The target was the pyrimidine-specific ribonucleoside hydrolase RihA from Bacillota.

Target sequence: MHKIIYDCDNTMGVKERDVDDGLTFLYLLGRKDVCISGVTTTYGNSTMDIVYDNTLRMFHELSIQDIPLLRGASSPKNRHSEAAEFLAEKAAESPGEITVLATGSLTNLLGAYEIDSNFFHHAKQIILMGGITNPLMINGKQLDELNFSCDPEATYQVLSSGAKVTVITGHICLQALFGEKEYKRLMESHDIKIYQYIRNKTNHWFVYIMKEFGIKGFYNWDIVAGVYLTNPQLFDTNITNLVSTSEDLKTGLLKIDNNSNKGYRVNMPTAINNIEEFNEIIFNTWANVAYAFDERK

Starting minibinder: DEEELRKKIEKIKKALRKLKEDKEENGELSDSNLIWVFLILLEFTPEELKDLLEDVKDEFGIDFDIDDMTPEEMFNEFVDQFDN

This is the structural model for those sequences.
Amino acid sequence: MHKIIYDCDNTMGVKERDVDDGLTFLYLLGRKDVCISGVTTTYGNSTMDIVYDNTLRMFHELSIQDIPLLRGASSPKNRHSEAAEFLAEKAAESPGEITVLATGSLTNLLGAYEIDSNFFHHAKQIILMGGITNPLMINGKQLDELNFSCDPEATYQVLSSGAKVTVITGHICLQALFGEKEYKRLMESHDIKIYQYIRNKTNHWFVYIMKEFGIKGFYNWDIVAGVYLTNPQLFDTNITNLVSTSEDLKTGLLKIDNNSNKGYRVNMPTAINNIEEFNEIIFNTWANVAYAFDERK
Amino acid sequence: DEEELRKKIEKIKKALRKLKEDKEENGELSDSNLIWVFLILLEFTPEELKDLLEDVKDEFGIDFDIDDMTPEEMFNEFVDQFDN
């Protein structure tokens, strides 16, 4: 039902790097109403080489053979890539049908536009994880925005494209702590093989975040965008006029001016309406992922 | 109620033994066992932690002199003692 391209900077399983892109991929795999046309990789959480190699490893571990995996650009200096070509081609083949879910830098999307100036017109919608409206604070510590700031020009072009754009900001993601209750459920689920895969890849991150921020869990940023794709009824609709320039976006800053005739409109949800239902959907969806596992300890 | 506390104490002591084995066998504490110790300690009330502290002193030879510990504070003390 949802025909998507997942554009991500997956480092799930890379020591001291975020796990959220990979947890989101598993969510998408577990959805019966999602058809993943391809996965395009981008930089952000790490370099392109690390992200691509890590994602290829994940495909192998999950025995995925029927989803294309495409390497993206390594930086804003050259946005042409296999990923950008794939994005442009698929959107043009099926105009109005492809949803782009982008949870990393937006370099590949601008690259696709540079290949085909109709790219944004062809997209059914674009769902982004990124951006801040004020400093993002976790337990008294400021966290810098990453996804939009990686390529401010690409971010500006995507946000102002005229496409149907939804922005899942860092702020709404703070409502989605994958906390002690969720992690205990994950740890206690001995017979569910995909949960075993998940905790083997996320344990180091739990410990890292506990030490670094002093919190009992971690924020599962990108999965908020994944759940928005499949269950938008759990979110508010908040059409917002943005006036951010490329300069503002160097820090991922989203400037709101609803009184201006200038700028561009995006949907920017502010609330997850039922966090218990949100978390239950995630666990039940992950449980649908087939996993054949042969692990030595 | 008494049985529930006894089960929790045995559960945490089992996790602590595994954590100690990590240090002895691998020279470092594993993430999985650290998470288990932490999550199990969070199940304890302050009063139950006092009971646990008495058992820990006997079995692991660890001596804390801190009144009214939180689960987080007790976790940190275990990590400090086992990392030696």

All structures and outcomes here were predicted rather than measured, and real binding may differ.

## Variant 1: positions 31, 35, 36 and 39

The binder received tyrosine in place of both Asp31 and Trp36, methionine in place of Ile35 and lysine in place of Leu39, all in helix 2. On the target, Asp31 had touched Asn203, His204 and Val207; Ile35, Tyr183, Met187, Asn203, Phe206 and Val207; Trp36, Met187 and Glu188; and Leu39, Glu180 and Lys184.

Following these replacements, predicted binding was weaker, and the starting design remained the incumbent, the best so far. The binder docked differently, with Tyr31 reaching the target's Phe206 and Gly217 and Tyr36 lacking a stable partner. No single replacement could be blamed.

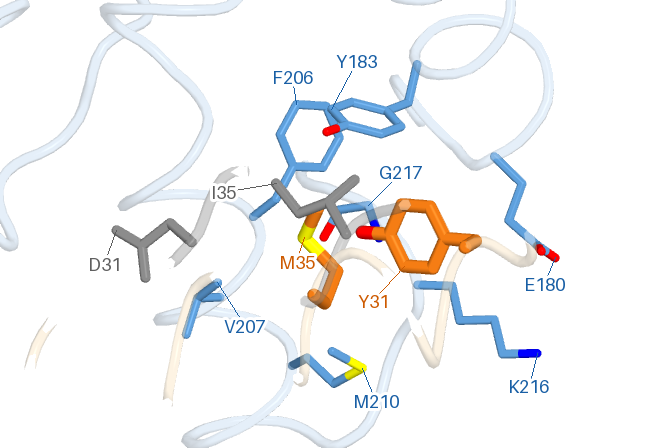
Methionine in place of Ile35 and tyrosine in place of Asp31 (old side chains gray, new orange), with target residues including Tyr183, Phe206 and Met210 (blue). Each close-up shows one of several predicted models, with close polar atoms joined by dashes; the description keeps to bonds found in a majority of the models.

## Variant 2: position 32

Glutamate went in place of Ser32, which had grazed the target's Met187 and Asn203. Predicted affinity improved, and this variant became the incumbent. Glu32 grazed the same residues, so contacts did not explain the gain.

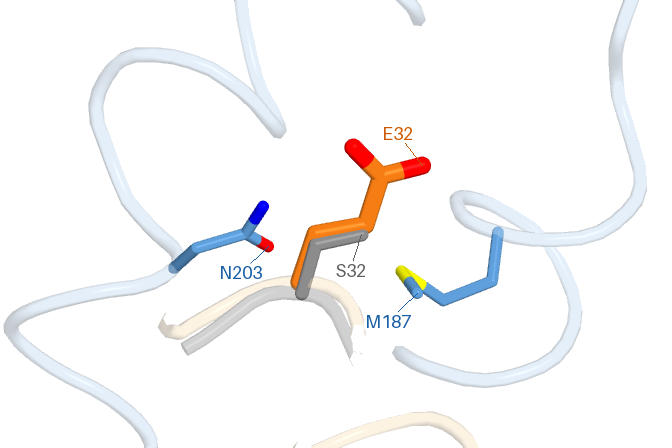
Glutamate in place of Ser32, beside target Met187 and Asn203.

## Variant 3: position 35

Leucine went in place of Ile35, which had rested against the target's Tyr183, Met187, Asn203, Phe206 and Val207. The modeled complex suggested much looser binding than the incumbent's. Leucine kept those partners, but the binder's Leu39 lost the target's Lys184. Leucine branches farther from the backbone than isoleucine, so its shape may have disturbed how the helix sat.

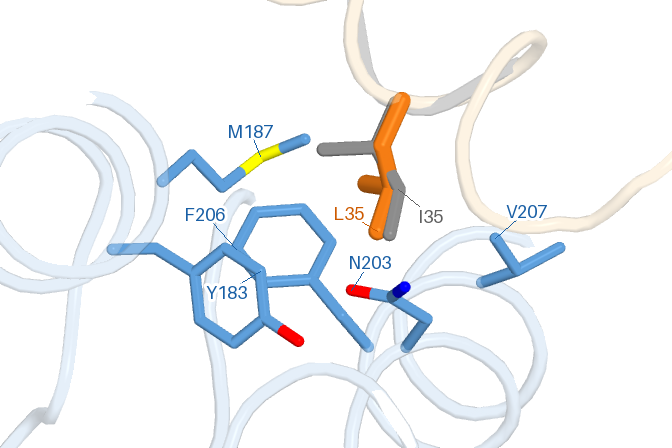
Leucine in place of Ile35, with target Tyr183, Met187, Asn203, Phe206 and Val207.

## Variant 4: position 34

Glutamine went in place of Leu34, which had only brushed the target's Val207. Predicted engagement persisted essentially unchanged, and the incumbent stayed. Gln34 lay against Val207 and hydrogen-bonded to the target's Lys211, perhaps gaining little because surface hydrogen bonds compete with water.

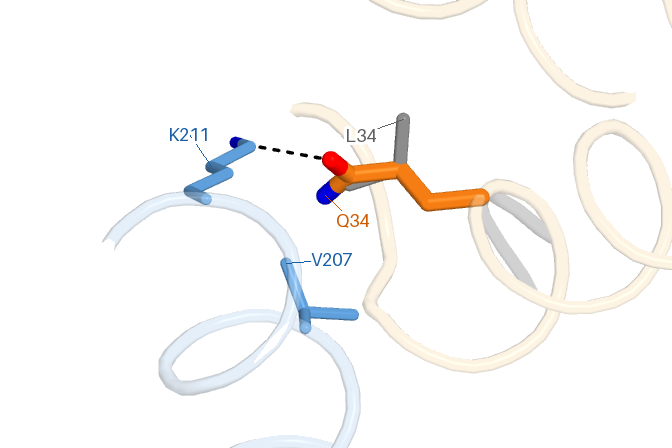
Glutamine in place of Leu34, beside target Val207 and Lys211.

## Variant 5: positions 35, 38 and 47

This variant had alanine in place of Ile35, leucine in place of Phe38 and aspartate in place of Glu47. Ile35 had covered the patch around the target's Asn203 and Phe206; Phe38 had met its Phe206, Met210 and Lys216; Glu47 had no lasting partner.

In the prediction, the combination appeared to boost binding, and it became the incumbent. On the target, Ala35 touched only Asn203, while Leu38 kept Phe206 and Met210. The binder's Leu39 gained Met187 and Phe206, and its Glu72 gained Met210, although its Asp31 lost Val207. Smaller side chains plausibly let Leu39 settle onto the hydrophobic surface, but none was tested alone.

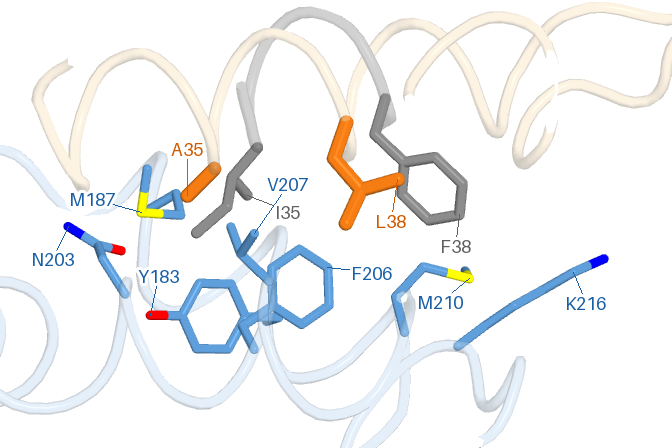
Alanine in place of Ile35 and leucine in place of Phe38, with target residues including Asn203, Phe206 and Met210.

## Variant 6: positions 32, 36, 39 and 42

Valine went in place of Glu32, histidine in place of Trp36, tyrosine in place of Leu39 and aspartate in place of Leu42. On the target, Glu32 had grazed Met187 and Asn203; Trp36 had touched Met187 and Glu188; Leu39, Glu180, Lys184, Met187 and Phe206; and Leu42, Met210 and Lys216.

Following these replacements, the binder was expected to bind far more weakly. It could not be placed reliably, possibly because so much nonpolar packing had changed at once.

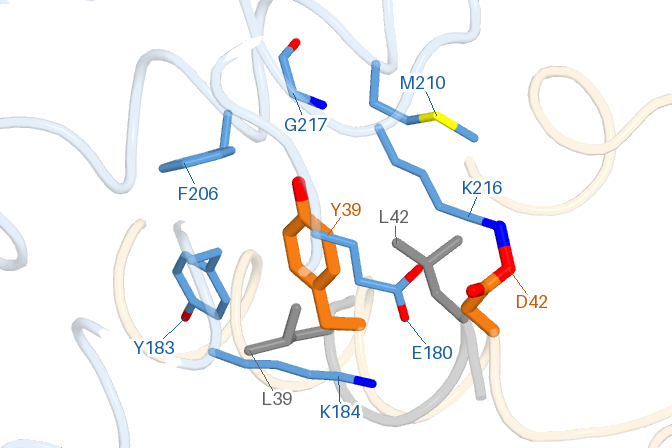
Tyrosine in place of Leu39 and aspartate in place of Leu42, with target residues including Glu180, Phe206 and Lys216.

## Variant 7: position 83

Alanine went in place of Asp83, a helix 4 residue without consistent target contact. Computed affinity was roughly maintained, and the incumbent stayed. Ala83 found no partner either, which probably explained the indifference.

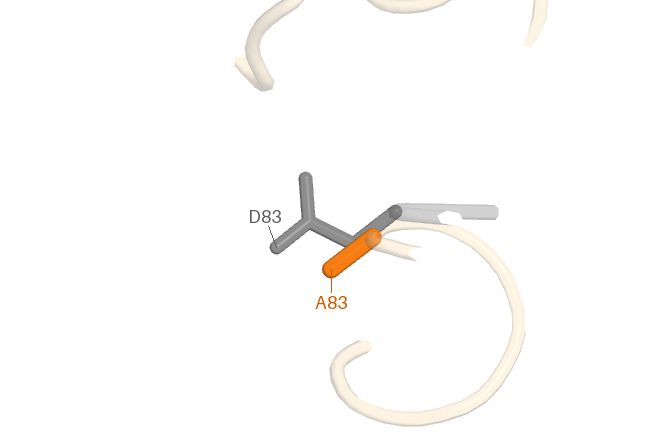
Alanine in place of Asp83, with no target residue close enough to draw.

## Variant 8: positions 42, 75 and 76

Isoleucine went in place of Leu42 and, in helix 4, tyrosine in place of Phe75 and threonine in place of Asn76. Leu42 had met the target's Met210 and Lys216, and Phe75 its Val207 and Lys211; Asn76 had brushed that same Lys211.

The modeled complex suggested looser binding than the incumbent's. Ile42 touched the target's Glu180 and Lys216, Tyr75 its Met210, and Thr76 its Lys211. Despite gains elsewhere, the binder's Leu38 lost Phe206, and its Glu72 lost Met210 and a salt bridge to Lys216. Those losses may have outweighed the new contacts.

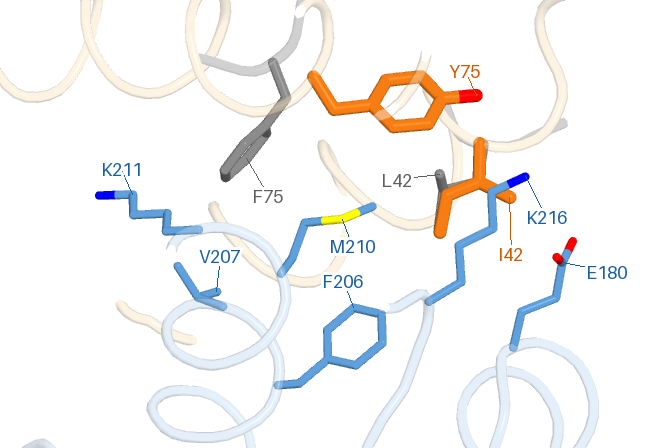
Isoleucine in place of Leu42 and tyrosine in place of Phe75, with target residues including Glu180, Met210 and Lys216.

## Variant 9: positions 34, 72 and 75

This variant had phenylalanine in place of Leu34, alanine in place of Glu72 and tyrosine in place of Phe75. On the target, Leu34 had brushed Val207, Glu72 had touched Met210 and paired with Lys216, and Phe75 had met Val207 and Lys211.

Predicted engagement waned sharply, and no dependable binding arrangement emerged. Alanine cannot form a salt bridge, a plausible cause, although the new aromatic side chains may have contributed.

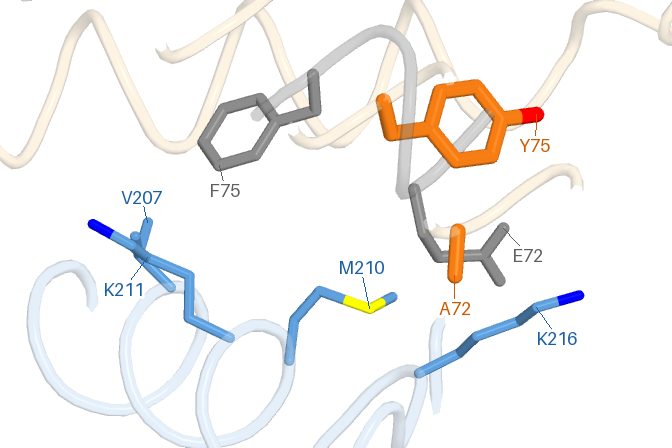
Alanine in place of Glu72 and tyrosine in place of Phe75, overlaid on the earlier pose beside target Val207, Met210, Lys211 and Lys216.

## Variant 10: positions 31, 32 and 75

Asparagine went in place of Asp31, valine in place of Glu32 and isoleucine in place of Phe75. On the target, Asp31 had formed a salt bridge with Lys15 and touched Asn203 and His204; Glu32 had grazed Met187 and Asn203; Phe75 had met Val207 and Lys211.

In the prediction, the set appeared to compromise binding severely. Asn31 kept the packing without the salt bridge, Val32 remained peripheral, and Ile75 shifted to the target's Met210. New polar bonds from the binder's Asn76 and Asp80 did not compensate. Losing the acidic pair or the aromatic ring could have been responsible.

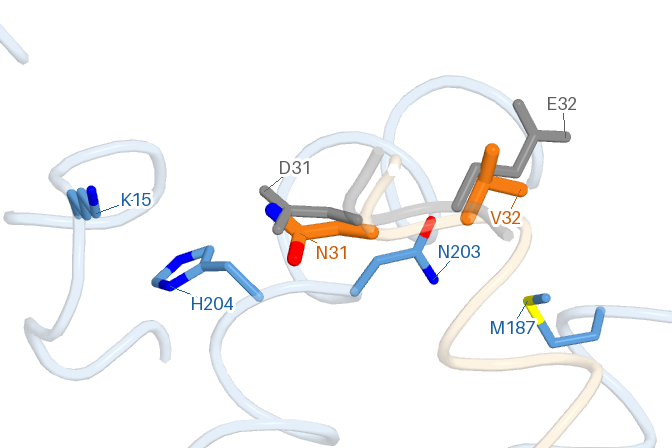
Asparagine in place of Asp31 and valine in place of Glu32, with target Lys15, Met187, Asn203 and His204.

## Variant 11: positions 15, 34, 76 and 78

Valine went in place of Ala15, Asn76 and Phe78, and glutamine in place of Leu34. Leu34 had brushed the target's Val207 and Asn76 its Lys211; the others had no lasting target contact.

Following these replacements, the binder was predicted to bind more strongly and became the incumbent. Gln34 rested on Val207, Val76 only skimmed Lys211, and Val15 and Val78 stayed off the interface. Glutamine alone had been neutral in an earlier background, so the contacts left this gain unexplained.

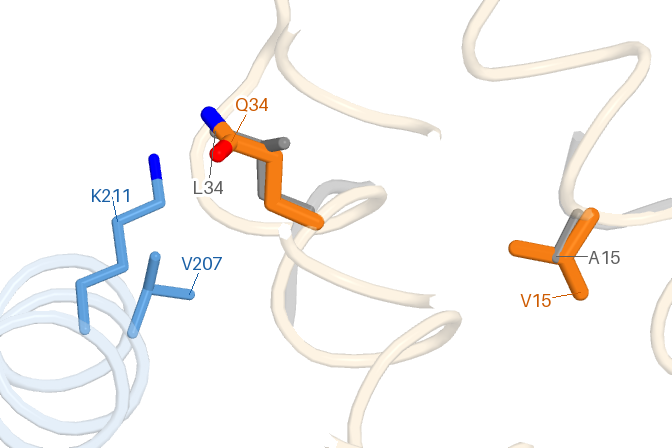
Glutamine in place of Leu34 and valine in place of Ala15, with target Val207 and Lys211.

## Variant 12: positions 32, 35, 42 and 72

Glutamine went in place of Glu32, Leu42 and Glu72, and glycine in place of Ala35. On the target, Glu32 had grazed Met187 and Asn203; Ala35 had touched Asn203; Leu42, Glu180 and Lys216; and Glu72, Met210 and Lys216.

Computed affinity worsened greatly, with no trustworthy placement. Neutral glutamine could not preserve the salt bridge to Lys216, and flexible glycine may have destabilized helix 2.

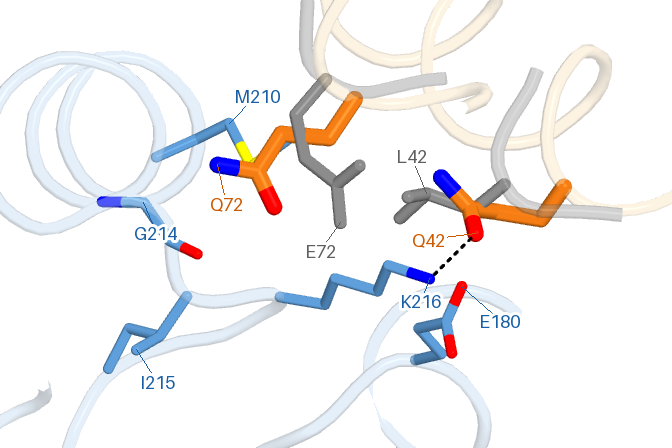
Glutamine in place of Glu72 and Leu42, with target residues including Glu180, Met210 and Lys216.

## Variant 13: position 58

Glutamate went in place of Asp58, a helix 3 residue with no stable target partner. The modeled complex suggested little change in binding, and the incumbent stayed. Glu58 kept the charge and remained off the interface, presumably leaving it undisturbed.

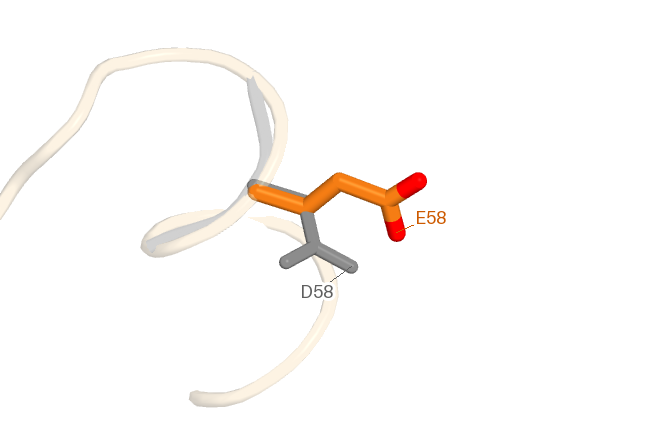
Glutamate in place of Asp58, with no target residue near enough to show.

## Variant 14: positions 34, 36, 58 and 74

This variant had methionine in place of Gln34, glutamate in place of both Trp36 and Asp58, and phenylalanine in place of Met74. Gln34 had touched the target's Val207, and Trp36 its Met187 and Glu188; the others lay off the interface.

Predicted engagement waned steeply. Met34 scarcely reached Val207, Glu36 kept only Met187, and Glu58 and Phe74 made no stable target contact. An acid replacing a broad ring near the target's Glu188 plausibly cost packing and added repulsion, though it was not tested alone.

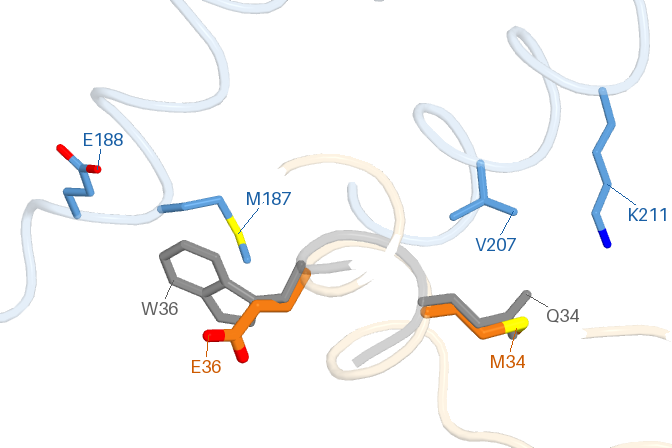
Glutamate in place of Trp36 and methionine in place of Gln34, with target Met187, Glu188, Val207 and Lys211.

## Variant 15: positions 31, 39, 42 and 72

Asparagine went in place of Asp31, glutamate in place of Leu39, arginine in place of Leu42 and isoleucine in place of Glu72. On the target, Asp31 had paired with Lys15 and Glu72 with Lys216; Leu39 had touched Glu180, Tyr183, Lys184, Met187 and Phe206; and Leu42, Glu180 and Lys216.

Following these replacements, predicted binding was far weaker, and the binder's position was uncertain. Removing both salt-bridging acids while putting charge against a largely hydrophobic patch was a likely explanation.

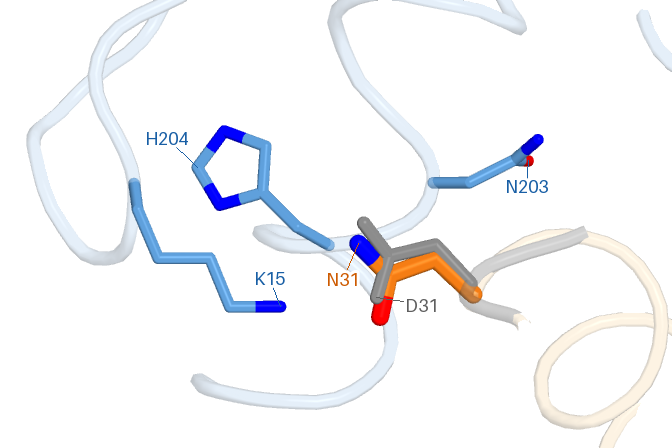
Asparagine in place of Asp31, overlaid on the earlier pose beside target Lys15, Asn203 and His204.

## What the predictions favored

Variant 11 was the best overall, carrying forward the replacements of variants 2 and 5, and was predicted to bind far better than the starting design.

Final sequence: DEEELRKKIEKIKKVLRKLKEDKEENGELSDENQAWVLLILLEFTPDELKDLLEDVKDEFGIDFDIDDMTPEEMFVEVVDQFDN

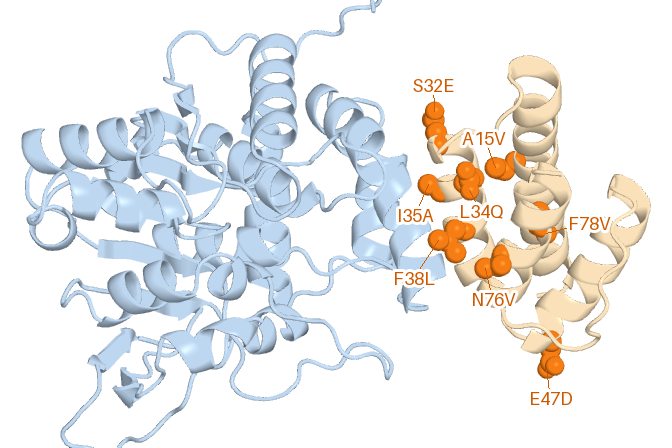
The final complex, with the target pale blue, the binder pale orange and side chains differing from the start as orange spheres.

The predictions favored a nonpolar center on binder helices 2 and 4. Leu39 lay against the target's Tyr183, Met187 and Phe206, Leu38 against its Phe206 and Met210, and Leu42 against its Glu180 and Lys216. Aromatic Trp36 covered the target's Met187 and Glu188, and Phe75 its Val207, Met210 and Lys211. Small Ala35 and polar Gln34 suited this arrangement, though each was adopted within a group.

Around that center, the predictions favored acids: the binder's Asp31, Glu43 and Glu72 paired with the target's Lys15, Lys184 and Lys216, respectively, and Glu32 helped without an evident partner. The clearest thing to avoid was leucine at binder position 35. Combined replacements also argued, less specifically, against neutralizing positions 31, 32 or 72, placing charge at 36, 39 or 42, and replacing Phe75.